# Mutating a minibinder against a winged helix-turn-helix regulator

The target is a winged helix-turn-helix transcriptional regulator from Salinigranum, or possibly one domain of it.

Target sequence: MTLDTDQQAAWHDLADVLGAKYAPHVLFALDADDRRFSNLRRELDVTSSTLSRRLDALSCRGLVSRRVAATSPPTTWYTLTDAGRDVVAALSTIDDRARVVPCGDGTCAHLSSPASLDCCD

The site spans a helical face bearing Phe37, Ser38, Arg41, Arg42, Ser48, Ser49, Ser52, Arg53, Asp56 and Cys60. Beside it lie strand residues Arg66, Val68, Thr75, Thr76 and Tyr78, and loop residues Arg36, Pro73 and Pro74.

The starting minibinder, 91 residues long: PSEEVRREMLDLLRENFPEDDAGRRAVEERIEEGVVPRLIRLIDEGGEGAFAAFAEILNLPAEDEEEEDQMVSAALILYVFLQRRAEEENN

Structure prediction before any mutation:
Amino acid sequence: MTLDTDQQAAWHDLADVLGAKYAPHVLFALDADDRRFSNLRRELDVTSSTLSRRLDALSCRGLVSRRVAATSPPTTWYTLTDAGRDVVAALSTIDDRARVVPCGDGTCAHLSSPASLDCCD
Amino acid sequence: PSEEVRREMLDLLRENFPEDDAGRRAVEERIEEGVVPRLIRLIDEGGEGAFAAFAEILNLPAEDEEEEDQMVSAALILYVFLQRRAEEENN
């Protein structure tokens, strides 16, 4: 399949946002239920600064929205948009079927000896 | 101008949050420290990451998760207020 210019740009944008550390983890957490900021921070075990940047990036790209509930005092919730739910559904199919070999474990899984191949170097 | 905005921001917190709300008090303290011009500049620049930077300027150490969530709510309400004000000034 060959992507046209508009499709290439869309995939580039998606790869940028999903490639950020914790971005898919935030999306999966929100797929289960709407979350408060502190719920996400604790579940992901990240700093508040890191989480804030991820939520802002996901919101800017239209995958997450921020909702202020009319309680007293007001409460803020993070939710998936329709586009965010579509992305999570796609990621879920991948998660079941593909494994990515960790590069930093010294060698590619299929190498049997110190070969001339430098898949991680 | 920044003094008028500062006063409006404090009024907005008072209108939406009870006096004993820890998040309100934490954010009010930052506003009294004179951060409003920086917040206005962030809104004027806009772009991806603007709210995260906004929240970091207002960020005070939270004692627990409830205070953290209260501070996020207060920050978001002020962020939306400043965005709306900036849009009105461009008309």

It met the target mainly through its fourth and fifth helices and two loops. Each variant was made from, and compared with, the best design so far, called the reference. Mutations always refer to the binder. All structures and outcomes here were predicted by a model, and none was checked by experiment.

## 1. Positions 52, 55 and 76

Mutating alanine 52 to glutamate, alanine 55 to glycine and leucine 76 to arginine made predicted binding much weaker. The model could not place the variant reliably, so only the old contacts offer clues. In the fourth helix, Ala52 had rested against the target's Ser52 and Arg53, its backbone hydrogen-bonded to the target's Asp56, while Ala55 grazed that serine. Leu76, in the fifth helix, had lain against the target's Arg66 and Val68. Like charges may have met at positions 52 and 76, and glycine may have loosened the helix.

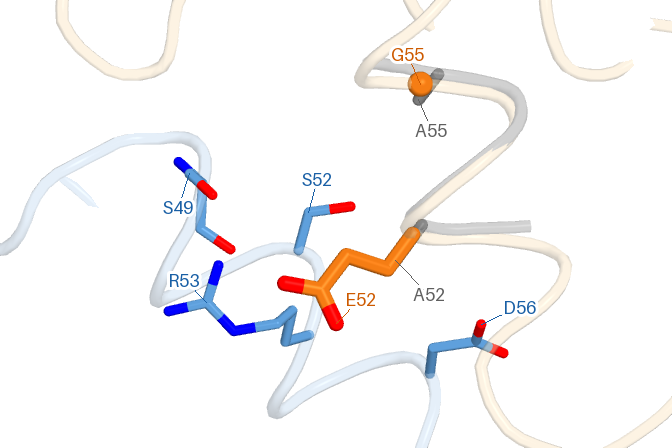
Alanine 52 to glutamate and alanine 55 to glycine, overlaid on the earlier pose near target Ser49, Ser52, Arg53 and Asp56, with old side chains gray, new ones orange and target residues blue. Each close-up shows one of several predicted models, with close polar atoms joined by dashes; the description keeps to bonds found in a majority of the models.

## 2. Positions 68 and 73

Glutamate 68 to phenylalanine, with serine 73 to alanine, was expected to reduce affinity sharply, and no dependable pose emerged. Both positions sit in the fifth helix. Glu68 had leaned on the target's Phe37, formed a salt bridge with Arg41 and hydrogen-bonded to Ser48. The binder's Ser73 had hydrogen-bonded to the target's Thr76 and the backbone of Pro74. Neither nonpolar replacement can make those bonds, though the two losses could not be weighed separately.

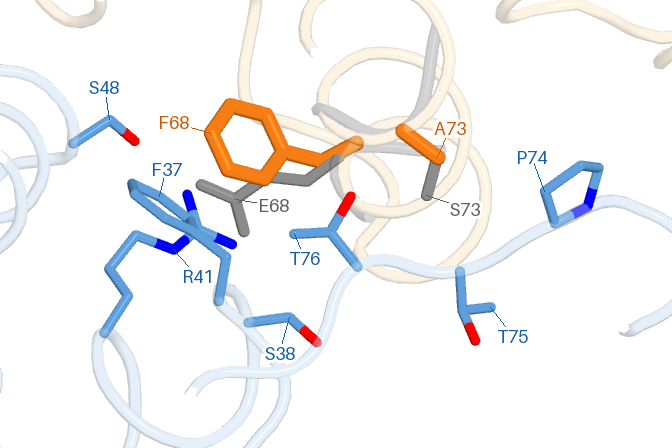
Glutamate 68 to phenylalanine and serine 73 to alanine, with target Phe37, Arg41, Ser48, Pro74 and Thr76.

## 3. Position 65

With glutamate 65 to valine alone, the binder was far less likely to bind, by the model. Glu65, in the fifth helix, had lain against the target's Ser38 and paired with Arg42. The variant's placement was uncertain, but the result suggested that this arginine needs an acidic partner. Valine carries no charge and is also a poorer helix former.

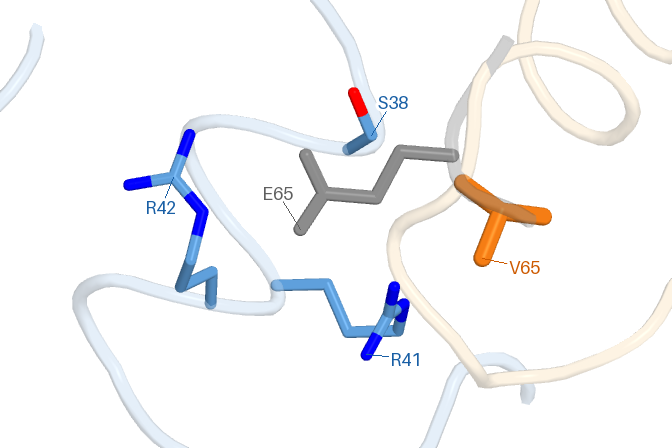
Glutamate 65 to valine, overlaid on the earlier pose beside target Ser38, Arg41 and Arg42.

## 4. Positions 21 and 68

Predicted affinity fell steeply for aspartate 21 to glutamate combined with glutamate 68 to arginine. The model settled on no clear binding mode. The binder's Asp21, in a loop, had only brushed the target's Pro73, and its replacement kept the charge. The likelier cause was position 68, where a salt bridge to the target's Arg41 would give way to repulsion between arginines.

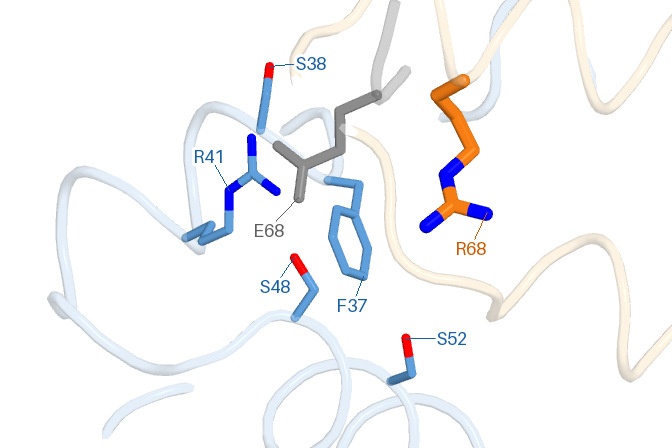
Glutamate 68 to arginine, with target Phe37, Ser38, Arg41, Ser48 and Ser52.

## 5. Positions 52 and 69

Alanine 52 to glycine and aspartate 69 to threonine were together expected to hurt badly, leaving the complex ill-defined. Asp69, in the fifth helix, had sat against the target's Arg36 and hydrogen-bonded to the Ser38 side chain and the backbone of Phe37 and Ser38. A carboxylate accepts such bonds well, and threonine probably could not reproduce them. Glycine also removed the methyl group that had touched the target's Ser52 and Arg53.

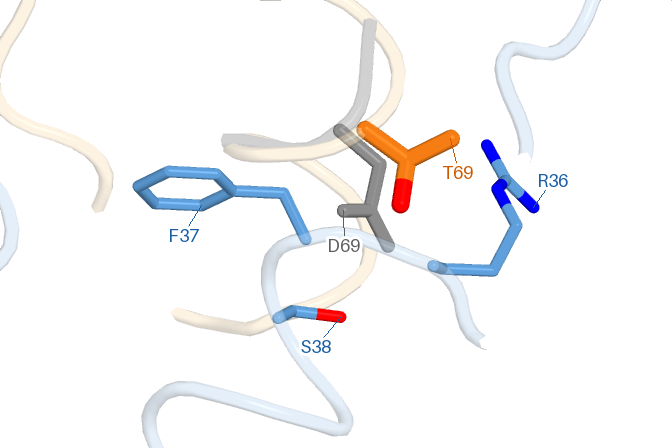
Aspartate 69 to threonine, overlaid on the earlier pose near target Arg36, Phe37 and Ser38.

## 6. Positions 52 and 69

Alanine 52 to valine, paired with aspartate 69 to tyrosine, gave far weaker predicted binding. Again there was no trustworthy pose. Tyrosine seemed ill suited to the close polar fit of Asp69 against the target's Phe37 and Ser38, and branched valine may have crowded the target's Arg53. With both positions changed, neither could be singled out.

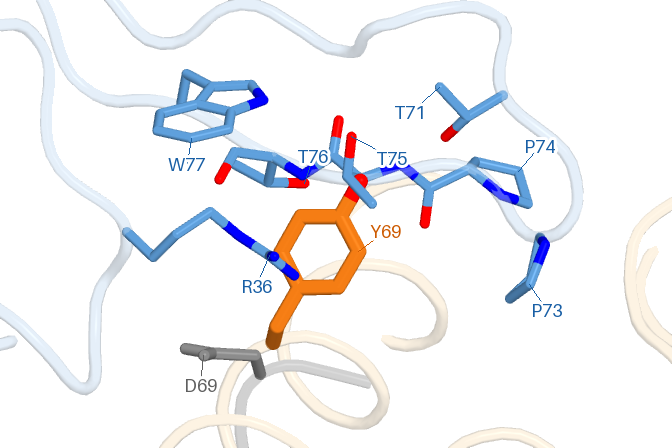
Aspartate 69 to tyrosine, with target Arg36, Pro73, Pro74, Thr75, Thr76 and Trp77.

## 7. Position 64

Aspartate 64 to threonine was expected to enhance affinity, and this variant became the reference. Neither residue kept a lasting contact with the target, so the interface did not explain the gain. The position lies in the loop just before the fifth helix, which begins with a run of acidic residues. Removing a nearby negative charge might have steadied that helix.

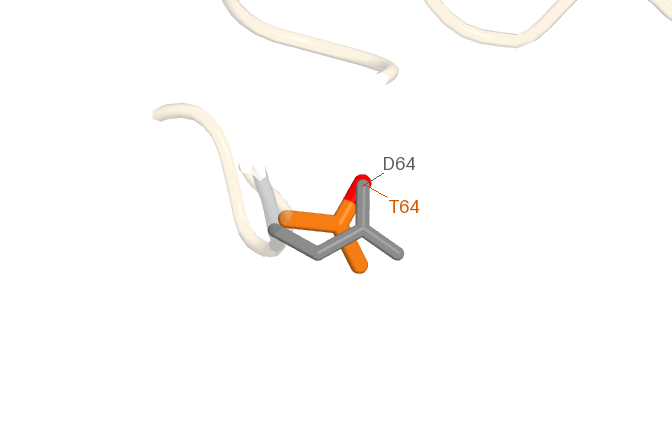
Aspartate 64 to threonine, with no target residue near enough to be drawn.

## 8. Positions 48, 66 and 77

Glutamate 48 to aspartate, glutamate 66 to alanine and isoleucine 77 to alanine lowered predicted affinity greatly. The variant could not be positioned with confidence. From its loop, Glu48 had touched the target's Ala57 and Cys60 and formed a salt bridge with Arg61. In the fifth helix, Ile77 had covered the target's Pro74, while Glu66 had no persistent partner. Shorter reach at 48 or lost nonpolar contact at 77 could have contributed.

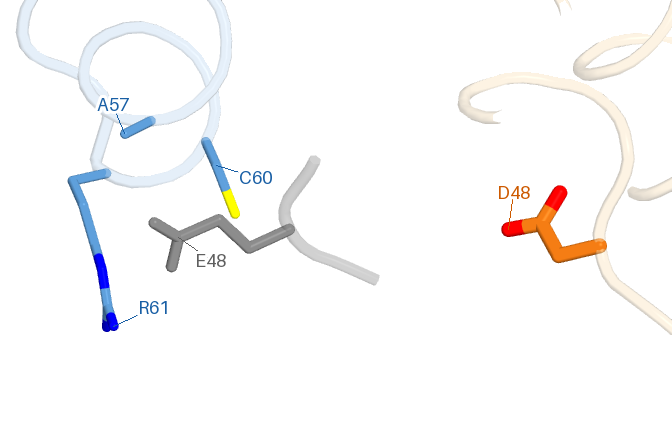
Glutamate 48 to aspartate, overlaid on the earlier pose by target Ala57, Cys60 and Arg61.

## 9. Positions 16 and 56

Asparagine 16 to histidine with glutamate 56 to arginine left predicted binding about the same, and the reference stood. In the first helix, histidine settled against the target's Pro74, which asparagine had only skimmed. In the fourth, arginine kept the hydrogen bond to the target's Ser49 but lost the salt bridge to Arg53. Either that bridge mattered little or the histidine made up for it.

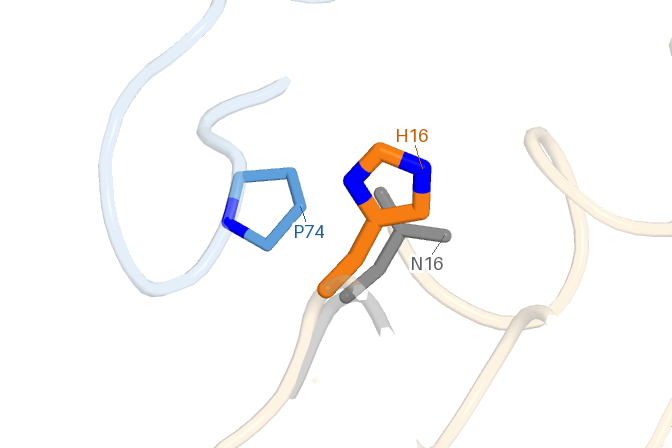
Asparagine 16 to histidine, beside target Pro74.

## 10. Position 17

Phenylalanine 17 to tryptophan, on its own, made the design much less likely to bind, by the model. Phe17 had reached from a loop to lie on the target's Pro73 and Pro74, a typical pairing of an aromatic ring with proline. No reliable structure of the complex was obtained, but the larger indole may have fitted poorly against the prolines or within the binder itself.

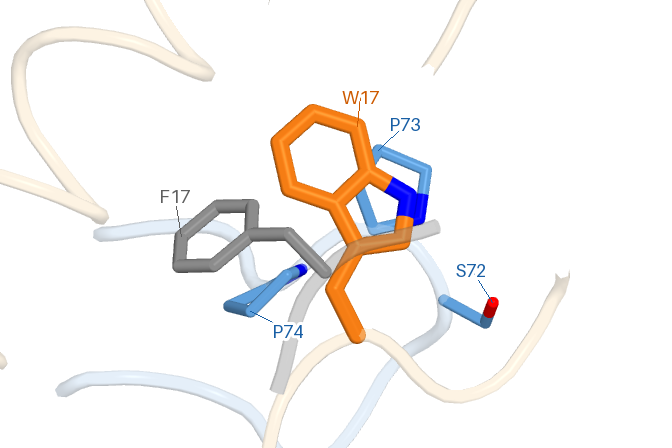
Phenylalanine 17 to tryptophan, with target Ser72, Pro73 and Pro74.

## 11. Positions 17, 52 and 56

Phenylalanine 17 to tyrosine, alanine 52 to tyrosine and glutamate 56 to aspartate were expected to hurt considerably. Here a pose was available. Tyr17 stayed on the target's prolines, and Tyr52 added hydrogen bonds to the target's Ser49 and Arg53, but the binder's Asp56 no longer held either residue. The binder's Pro18 also left the target's Pro73, and its Glu48 lost the bridge to Arg61. The bulky Tyr52 may have shifted the fit, although the contacts did not establish a cause.

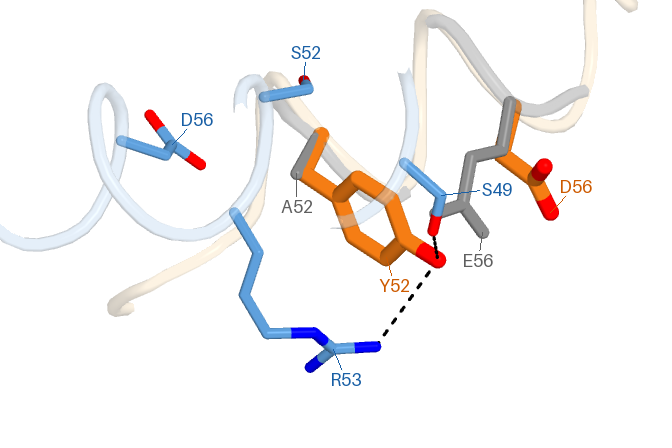
Alanine 52 to tyrosine and glutamate 56 to aspartate, with target Ser49, Ser52, Arg53 and Asp56.

## 12. Positions 49 and 50

Predicted affinity hardly moved with glycine 49 to leucine and alanine 50 to valine, so neither was kept. In the loop before the fourth helix, Leu49 spread over the target's Arg53, Asp56 and Ala57 but gave up glycine's backbone hydrogen bond to that aspartate. Val50 retained its own backbone bond to it. Extra nonpolar contact on this largely charged patch apparently brought no net benefit.

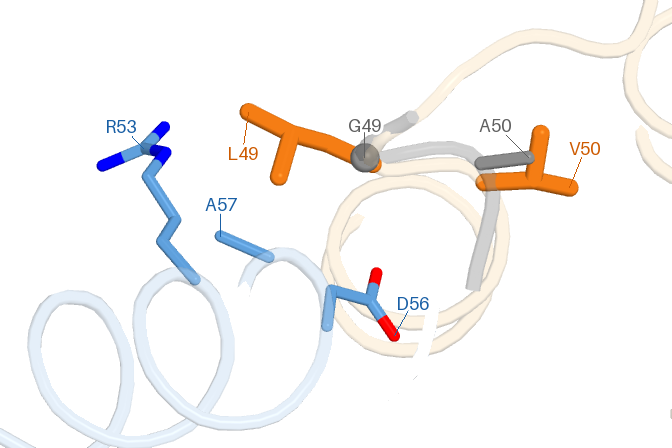
Glycine 49 to leucine and alanine 50 to valine, with target Arg53, Asp56 and Ala57.

## 13. Positions 52, 73 and 80

Predicted affinity rose with alanine 52 to serine, serine 73 to aspartate and valine 80 to glutamine, and all were carried forward. The binder's Asp73 kept the hydrogen bonds to the target's Thr76, dropped the one to Pro74, and gained contact with Thr75 and a salt bridge to Arg36. The binder's Ser52 sat much as alanine had, and Gln80, in the fifth helix, just reached the target's Val68.

Elsewhere, the binder's Val72 and Leu76 met the target's Thr76, while its Glu48 lost Arg61 and its Gly49 and Ala50 lost their bonds to the target's Asp56. The new salt bridge was a plausible source of the gain, but it was never tested alone.

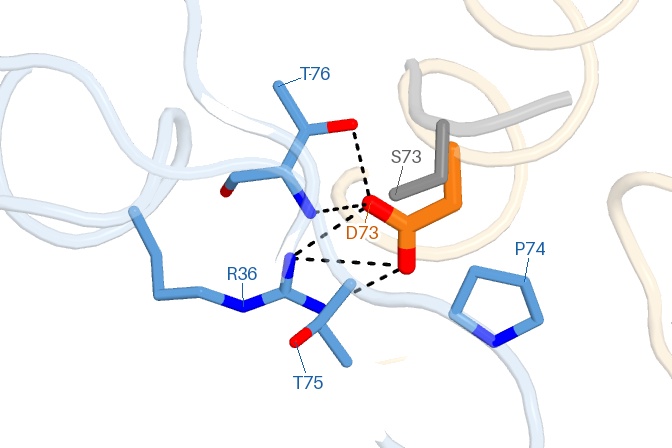
Serine 73 to aspartate, with target Arg36, Pro74, Thr75 and Thr76.

## 14. Positions 65 and 76

Glutamate 65 to aspartate and leucine 76 to methionine gave stronger predicted binding, making this variant the reference. The binder's Asp65 formed salt bridges with both Arg41 and Arg42 of the target, where glutamate had paired only with Arg42. Met76 stayed against the target's Arg66 and Thr76 but left Val68. The shorter acid may have sat better between the arginines, consistent with the large predicted loss for valine, though methionine may share the credit.

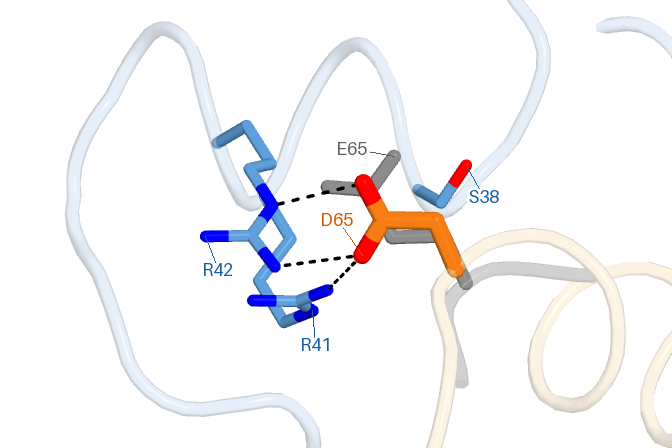
Glutamate 65 to aspartate, with target Ser38, Arg41 and Arg42.

## 15. Position 56

Glutamate 56 to aspartate, this time alone, had no appreciable effect on predicted affinity and was not retained. The shorter side chain lost the salt bridge and only grazed the target's Arg53. As in variant 9, that bridge appeared dispensable. This also pointed toward the tyrosines as the problem in variant 11, although the reference had since changed.

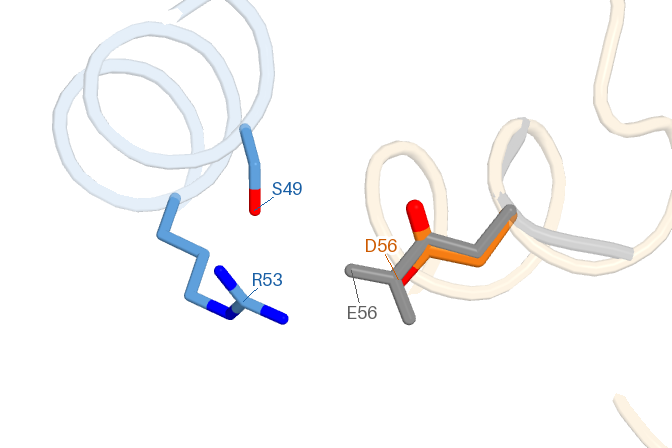
Glutamate 56 to aspartate, with target Ser49 and Arg53.

## 16. Positions 21, 68 and 73

Aspartate 21 to glycine, glutamate 68 to lysine and aspartate 73 to glutamate were expected to reduce affinity severely. The model found no convincing arrangement. Lysine would put a positive charge by the target's Arg41, and the longer acid at 73 might overshoot the target's Arg36 and Thr76. The binder's Asp21 had been marginal to the interface. Every replacement of Glu68 had accompanied a large predicted loss, always alongside other mutations.

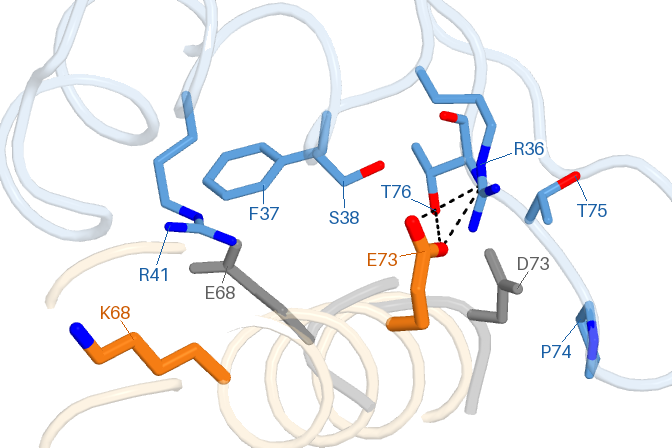
Aspartate 73 to glutamate and glutamate 68 to lysine, with target Arg36, Phe37, Arg41 and Thr76.

## The final design

Variant 14 was the best overall, with a confidently modelled interface and much stronger predicted binding than the start. It carried Ser52, Thr64, Asp65, Asp73, Met76 and Gln80.

Final sequence: PSEEVRREMLDLLRENFPEDDAGRRAVEERIEEGVVPRLIRLIDEGGEGAFSAFAEILNLPAETDEEEDQMVDAAMILYQFLQRRAEEENN

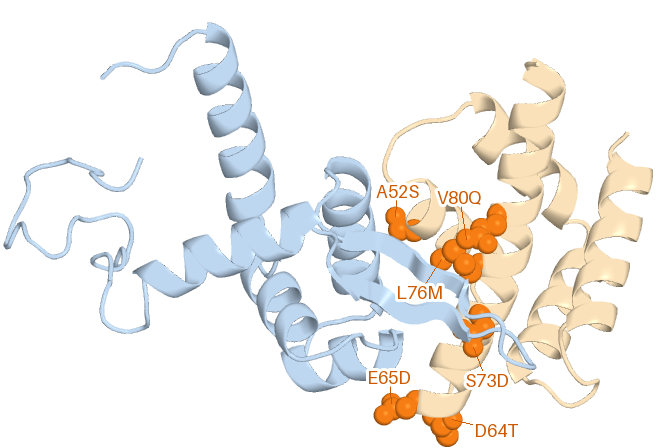
The final complex, with the target pale blue, the binder pale orange and side chains that differ from the start as orange spheres.

## What this target wants from a binder

Above all, the predictions favored acids along the binder's fifth helix, facing the target's arginines. Asp65 paired with Arg41 and Arg42, Glu68 with Arg41, and Asp69 and Asp73 with Arg36. The last three also made hydrogen bonds, to the target's Ser48, Ser38 and Thr76 respectively.

Around these, the favored design used nonpolar side chains of moderate size: Phe17, Pro18 and Ile77 on the target's prolines, Val72 on its Phe37, and Phe51 and Met76 on its Arg66. Position 52 held a small residue, alanine or serine, hydrogen-bonded through its backbone to the target's Asp56. Threonine was preferred to aspartate at 64, away from the interface, while positions 49, 50 and 56 appeared tolerant.

The clearest mutations to avoid were valine at 65 and tryptophan at 17, each tested alone. Combined mutations also argued against losing the acid at 68 or 69, placing arginine at 76, and putting glycine or anything larger than serine at 52.